Variants of a nanobody designed against a cyanobacterial transposase family protein

The target was a transposase family protein from Cyanophyceae, possibly a single domain of it.

Target sequence: MTYEQVKSLKSEDFKRLCGVRPDTFNEMLEVVRSLHRTKQKTGRPGKLSLEDQLLMTLEYWREYRTYFHIGQSWGVNESTAYRIIRKIEDTLTKSAYLLFFG

Starting nanobody (VHH) sequence, numbered sequentially: EVQLVESGGGVVQPGRSLRLSCAASGFTISDHIMHWVRQAPGKGLEWIGNIFPRRSTYYNPSLKSLVTISRDDSTNTLYLQMNSLRAEDTAIYYCARQSRLFEYDFRRILDSWGKGTLVTVSS

Predicted starting complex, target first:
């Protein structure tokens, strides 16, 4: 499910579908945006937004699906799903390191 | 009750390898991002690396060639393999659990810690 489809849901329903509360999602998103601000391209035809990239990663963690199946559900090929998920994980790792260790 | 218990520390000679274990109880280890962190005598905490629910691993660049993090979900146990140990690797080694969902404050990243296991690298 894309971010446009879920963004207006009640907090309980958002958490059930996406794996985190809306406030938590927004904080994670802000971290991702802050570390990729100069490279961020939203609104390009056919490119997933950062919101959708984060949702894809949460789905991958929660659903135990292959990168191929995640890619099919998001309209991207397997290698693209792999790169997106790895990018988000690396970003979250770097943000945790910077916030905790300085 | 969430508990993390590290083991496998001790005195080892330089150049040797050592595997540390972290036994987790009170939660399922594969539901969380898990970390290894160390503290050398008189120094601050140094992040070693992490492992994600689907087993992706990320490492401190200065340690990347020397360490490997793995997990056995059937025993709910986290591992740190260390190779080519040096005197500067002498430290207390901790495992820690990251809050999976960031439900309260994402800046409180590591919400549960083990007591640590001492590794001494001495010739």
């Amino acid at each position: 499910m894309t971010y446009e489809q879920v963004k207006s849901l009640k907090s309980e329903d958002f958490k059930r579908l996406c794996g985190v509360r809306p406030d938590t999602f927004n904080e994670m998103l802000e971290v991702v945006r802050s570390l990729h601000r100069t490279k961020q391209k939203t609104g390009r035809p056919g490119k997933l937004s950062l919101e959708d990239q984060l949702l894809m990663t949460l789905e991958y963690w929660r659903e135990y699906r292959t990168y191929f199946h995640i890619g099919q559900s998001w309209g991207v090929n397997e290698s693209t799903a792999y790169r997106i998920i790895r990018k988000i994980e690396d970003t979250l790792t770097k943000s945790a390191y910077l916030l905790f260790f300085g | 009750e969430v508990q993390l218990v590290e083991s496998g520390g001790g005195v080892v000679q330089p150049g040797r390898s050592l595997r540390l274990s972290c036994a987790a109880s009170g939660f399922t280890i594969s539901d969380h991002i898990m970390h290894w962190v160390r503290q050398a005598p008189g120094k601050g905490l140094e992040w070693i690396g992490n492992i994600f629910p689907r087993r992706s691993t990320y490492y401190n660049p200065s340690l990347k060639s020397l360490v490997t993090i793995s997990r056995d979900d059937s025993t709910n146990t986290l591992y740190l393999q260390m190779n080519s140990l040096r005197a500067e690797d002498t430290a207390i080694y901790y495992c820690a659990r990251q809050s999976r969902l960031f439900e309260y404050d994402f800046r409180r990243i590591l919400d549960s810690w083990g007591k640590g296991t001492l590794v001494t690298v001495s010739s």

All structures and binding outcomes described here are predictions, with no experimental measurements behind them.

The first variant combined R54L and Y58N in CDR2 with R100W in CDR3, and computed binding went down sharply. In the starting design, binder Arg54 hydrogen-bonded to the backbone of target Tyr60 and Arg65, while binder Tyr58 lay against target Arg86, Glu89, Asp90 and Thr93, hydrogen-bonding to the first two. Binder Arg100 had no consistent partner. The variant could not be placed reliably on the target. Loss of the CDR2 hydrogen bonds was a plausible cause, although the mutations were not separated. The starting design remained the reference, the best design so far and the basis for the next variant.

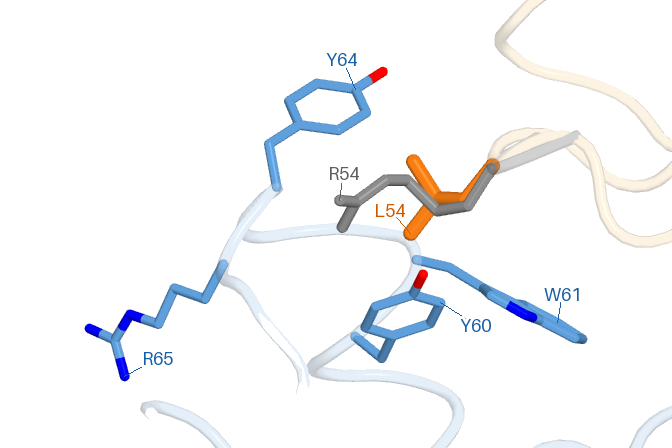
R54L is overlaid on the reference pose near target Tyr60, Trp61, Tyr64 and Arg65, with the old side chain gray, the new one orange and target residues blue. Only one of the repeated predictions is pictured each time, with dashes for its possible hydrogen bonds; the text counts only contacts that most of the models share.

P53M, in CDR2, was predicted to improve binding greatly. Binder Pro53 had made no persistent contact, whereas the methionine rested against target Trp61. Binder Phe102 also reached that tryptophan, and framework Val37 gained contact with target Phe100. The long, flexible, nonpolar side chain probably covered a part of the indole ring that proline could not reach. This variant became the reference.

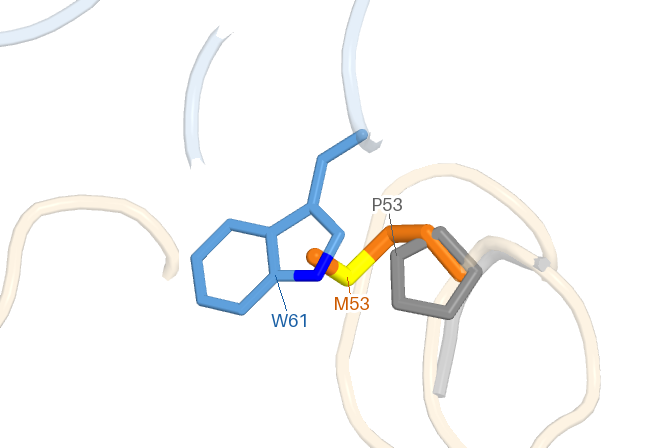
P53M is shown with target Trp61.

With R54E, predicted affinity decreased steeply. In the reference, binder Arg54 donated hydrogen bonds to the backbone of target Tyr60, Glu63 and Arg65, where a helix gives way to a loop, and lay against target Tyr60 and Tyr64. No dependable binding mode emerged with glutamate. A carboxylate cannot donate such bonds and would probably be repelled by backbone carbonyl oxygens. Arginine was retained.

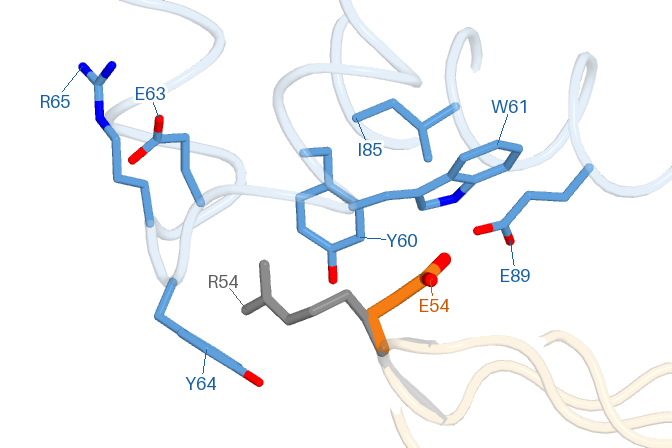
R54E is overlaid on the reference pose among target residues including Tyr60, Glu63, Tyr64 and Arg65.

The CDR2 mutation N50R was strongly disfavored by the calculation. Binder Asn50 had hydrogen-bonded to target Thr93. Arginine instead bonded to target Tyr60 and Tyr67 and formed a salt bridge with target Glu89, but also approached the positive charge of target Arg86. The nanobody shifted, separating its Trp47 from target Thr93 and breaking the bonds from its Arg54 and Ser56 to target Tyr60 and Glu89, respectively. The new interactions apparently did not repay this disruption, and the mutation was dropped.

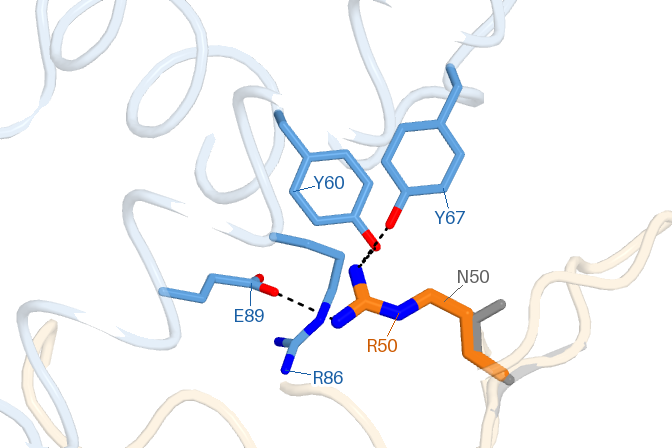
N50R is shown with target Tyr60, Tyr67, Arg86 and Glu89, with the reference superposed on the variant's pose.

S56D in CDR2, together with L101H and Y104F in CDR3, left computed binding about the same. Binder Ser56 had hydrogen-bonded to target Glu89. In a shifted pose, aspartate formed a salt bridge with target Arg86 but sat near that same glutamate, so attraction and repulsion may have offset each other. Binder positions 101 and 104 only grazed the target before and after. The reference was unchanged.

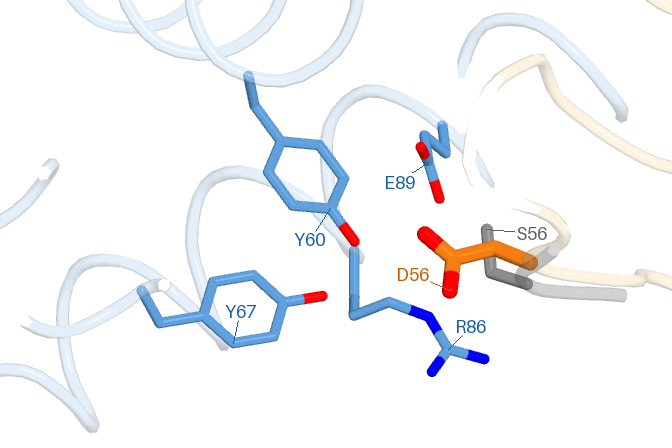
S56D is shown with target Tyr60, Tyr67, Arg86 and Glu89.

A variant carrying M53V, Y58L and the CDR3 mutation F102T was expected to hurt binding severely. Binder Val53 scarcely reached target Trp61. Binder Leu58 still met target Asp90 and Thr93 but lacked the tyrosine's contacts with target Arg86 and Glu89. Binder Thr102 touched target Gly19 in place of Met28 and Trp61. New hydrogen bonds to target Arg86, from binder Ser56 and the Thr57 backbone, did not compensate. Each side chain had become smaller, suggesting a loss of buried surface, but no single mutation could be blamed. None was kept.

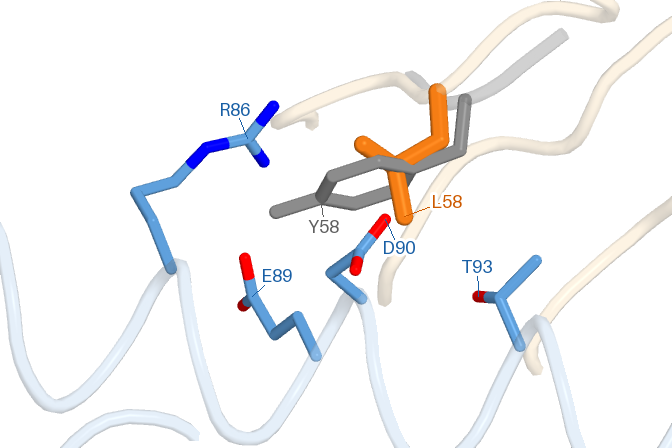
Y58L is shown with target Arg86, Glu89, Asp90 and Thr93.

Predicted affinity increased with L110F in CDR3. Both leucine and phenylalanine contacted target Phe100, but the aromatic ring may have offered it a broader surface. The pose also adjusted, bringing binder Tyr104 against target Val31, Leu92 and Ala96 and parting binder Val37 from target Phe100, so the benefit was not necessarily local. This variant, carrying P53M and L110F, became the reference.

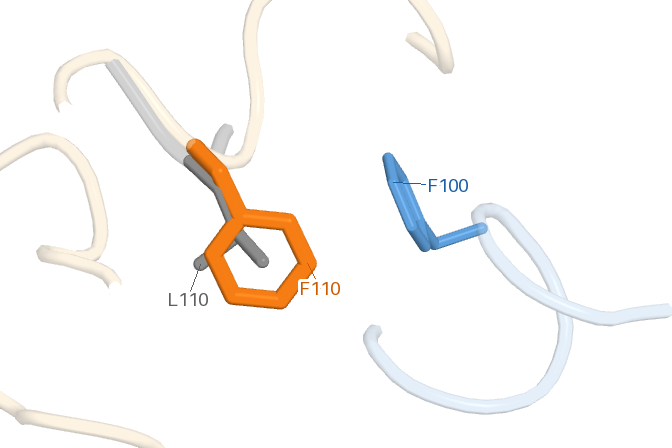
L110F is shown with target Phe100.

D105E, also in CDR3, was predicted to impair binding. Binder Asp105 had only brushed target Leu99, and glutamate found no stable partner. Nearby, binder Phe102 lost target Thr24, binder Tyr104 exchanged target Val31 and Leu92 for Arg21, and binder Leu101 gained target Trp61. The effect may have passed through the loop's conformation, but the contacts gave no clear explanation. The mutation was discarded.

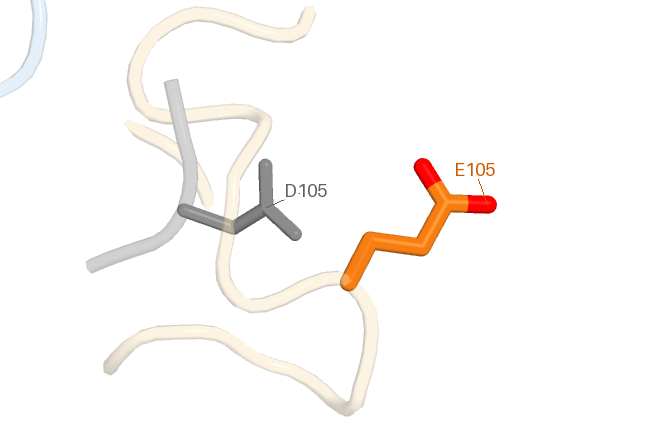
D105E is shown with the reference superposed on the variant's pose and no target residue near enough to draw.

At the same position, D105Y was essentially neutral in the calculation. Tyrosine likewise made no lasting contact, and binder Tyr104 withdrew from target Val31, Leu92 and Ala96. That this cost so little suggested that the Tyr104 contacts alone explained neither the gain with L110F nor the loss with D105E. The reference kept Asp105.

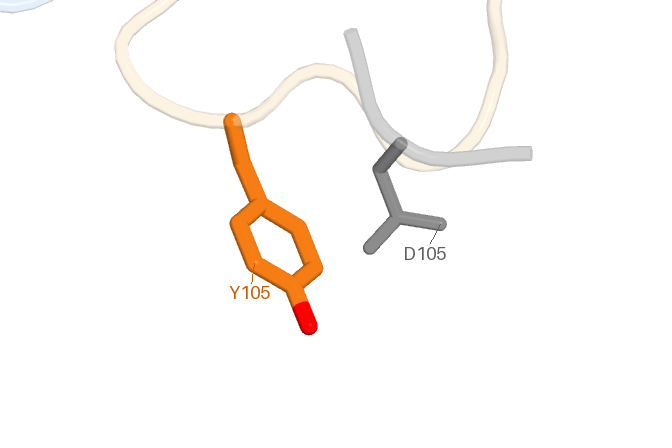
D105Y is shown with the reference superposed on the variant's pose and no target residue within drawing range.

R54E was then made in the reference containing Phe110, and computed binding again went down sharply. Here the arginine had bonded to the backbone of target Tyr60, Glu63 and Arg65 and leaned on target Tyr60 and Trp61. The glutamate variant had no reliable pose, consistent with the same mismatch between a negative charge and backbone carbonyls, and was set aside.

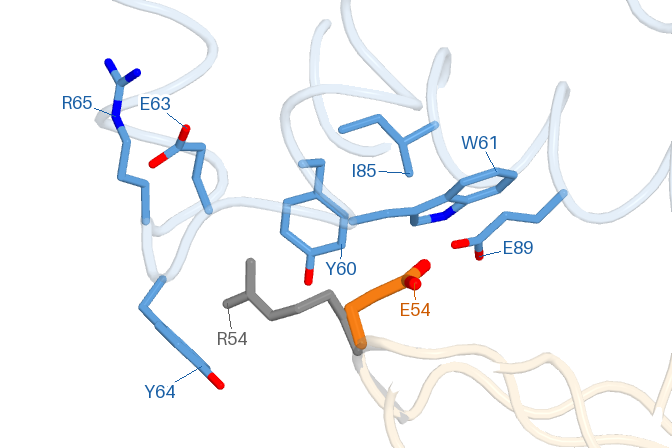
R54E is overlaid on the reference pose beside target residues including Tyr60, Trp61, Glu63 and Arg65.

The calculation heavily disfavored R54W, for which no well-defined complex was obtained. Tryptophan might in principle stack with target Tyr60, Trp61 or Tyr64, but its rigid, neutral ring probably could not reproduce the hydrogen bonding of arginine to the target backbone. The reference stood.

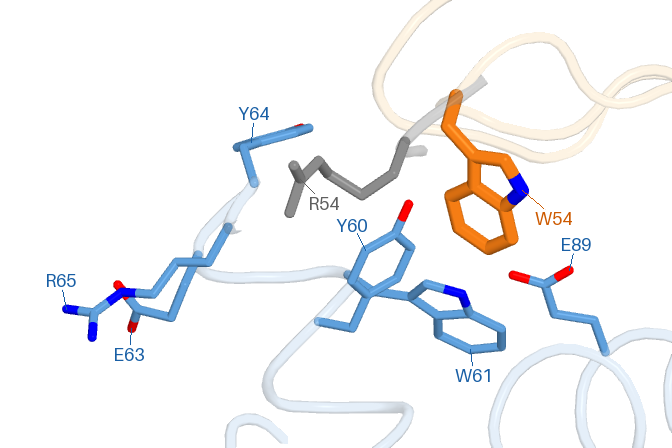
R54W is shown with target residues including Tyr60, Trp61, Tyr64 and Arg65.

F106V, in CDR3, made little difference to predicted affinity. Binder Phe106 had contacted target Phe100, whereas valine met the adjacent target Leu99, and binder Tyr104 lost target Leu92. One nonpolar contact seemingly substituted for another, implying that position 106 did not require a ring. The mutation was not carried forward.

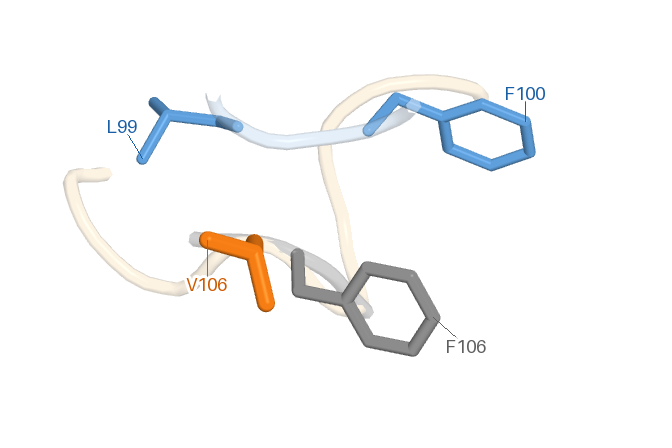
F106V is shown with target Leu99 and Phe100.

R54Q produced a large decrease in predicted affinity. Glutamine preserved hydrogen bonds to the backbone of target Tyr60 and Arg65, though not Glu63, and lay against target Tyr60 and Tyr64. Binder Phe102 lost target Thr24, and binder Tyr104 lost target Leu92 and Ala96. Because much of the local bonding survived, the result suggested that arginine's positive charge mattered, as would suit the carbonyl-rich end of a helix. Arg54 stayed in the reference.

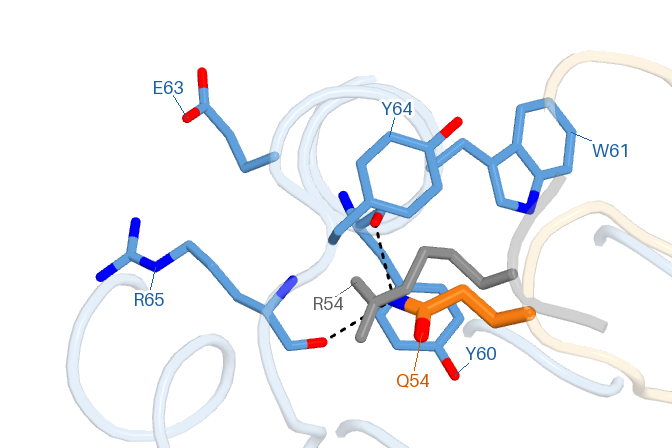
R54Q is shown with target Tyr60, Trp61, Glu63, Tyr64 and Arg65.

N50S was expected to hurt binding substantially. The shorter serine lost the hydrogen bond to target Thr93 and hardly touched that residue. As the nanobody repositioned, its Phe52 met target Thr93 and its Leu101 met target Trp61, while its Phe102 left target Thr24 and Met28 for Gly19. Taken with N50R, this suggested that asparagine had a suitable length to bond to the threonine without disturbing its neighbors. Asparagine was retained.

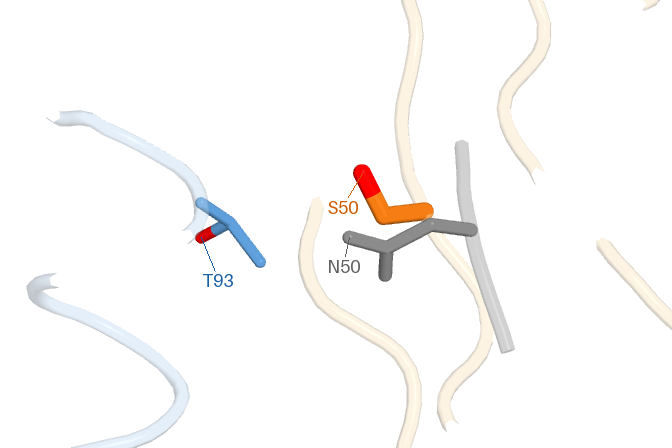
N50S is shown with target Thr93.

Computed binding went far down with R54G. Without a side chain, binder position 54 made no hydrogen bonds to the target backbone and only marginal contact with target Tyr60. The pose moved, and binder Tyr104 lost target Val31, Leu92 and Ala96. As with the other replacements here, removal of the charged guanidinium group was the likely cause. The variant was not adopted.

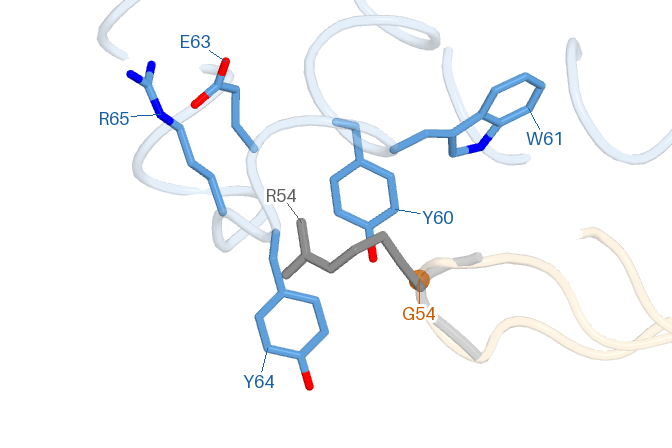
R54G is shown with target Tyr60, Trp61, Glu63, Tyr64 and Arg65.

The CDR3 combination of S99P, L101I and F106I was favored by the calculation. Binder Leu101 had only skimmed target Arg21 and Thr24, whereas Ile101 settled against target Met28 and Trp61. Binder position 106 left target Phe100 for Glu27, Val31 and Leu99, and its backbone hydrogen-bonded to that glutamate. Binder Phe102 moved from target Thr24 and Met28 to Gly19, Val20 and Leu58. Neither serine nor proline at binder position 99 engaged the target consistently, though proline may have stiffened the loop. The rearranged CDR3 appeared to fit the largely nonpolar surface more closely, but the gain could be assigned only to the set. This variant became the reference.

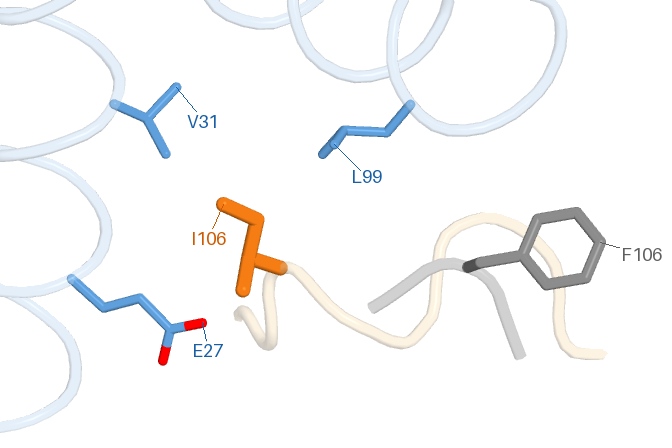
F106I is shown with target Glu27, Val31 and Leu99, with the preceding reference superposed on the variant's pose.

M53P and I101L, combined with I109P in CDR3, were predicted to impair binding. Binder Pro53 lost the methionine's contact with target Trp61, and binder Leu101 kept target Trp61 but not Met28. Binder Ile109 had spanned target Ala96, Leu99 and Phe100, and proline no longer reached the leucine. A new hydrogen bond from binder Tyr104 to target Ser95 apparently did not offset the reduced packing. The result agreed with the earlier effect of P53M alone, although the share of each mutation was unresolved. The reference was kept.

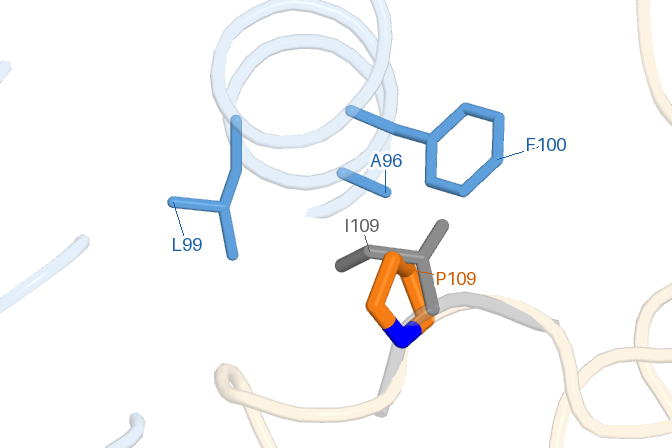
I109P is shown with target Ala96, Leu99 and Phe100.

The best design overall carried P53M, S99P, L101I, F106I and L110F. Its predicted binding was far better than that of the starting design, and its interface was modelled with confidence.

Final sequence: EVQLVESGGGVVQPGRSLRLSCAASGFTISDHIMHWVRQAPGKGLEWIGNIFMRRSTYYNPSLKSLVTISRDDSTNTLYLQMNSLRAEDTAIYYCARQPRIFEYDIRRIFDSWGKGTLVTVSS

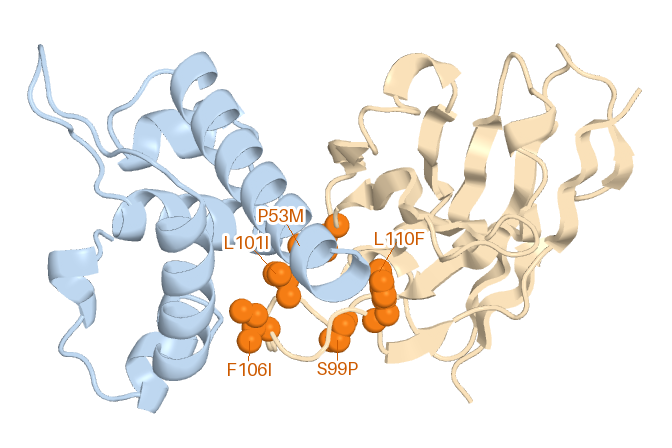
The whole final complex is shown with the target pale blue, the binder pale orange and side chains that differ from the start as orange spheres.

Overall, the predictions favored a binder that paired precise polar contacts in CDR2 with broad nonpolar coverage elsewhere. In CDR2, they favored arginine at position 54 against the target backbone from Tyr60 to Arg65, asparagine at 50 for target Thr93, and a long nonpolar side chain, methionine, at 53, joining binder Phe52 on target Trp61. Binder Ser56 and Tyr58 supplied hydroxyl groups to target Glu89, although neither was varied alone.

In CDR3, the preferred side chains were hydrophobic: Ile101 and Phe102 around target Trp61, Ile106 and Ile109 around target Leu99, and an aromatic Phe110 on target Phe100 and Phe101. Framework Val37, Leu45, Trp47 and Trp113, which were never mutated, completed the cover over those target phenylalanines. The calculation argued against any tested replacement of binder Arg54, a much longer or a shorter residue at 50, glutamate at 105, and combinations that stripped packing from binder positions 53, 58, 101, 102 and 109.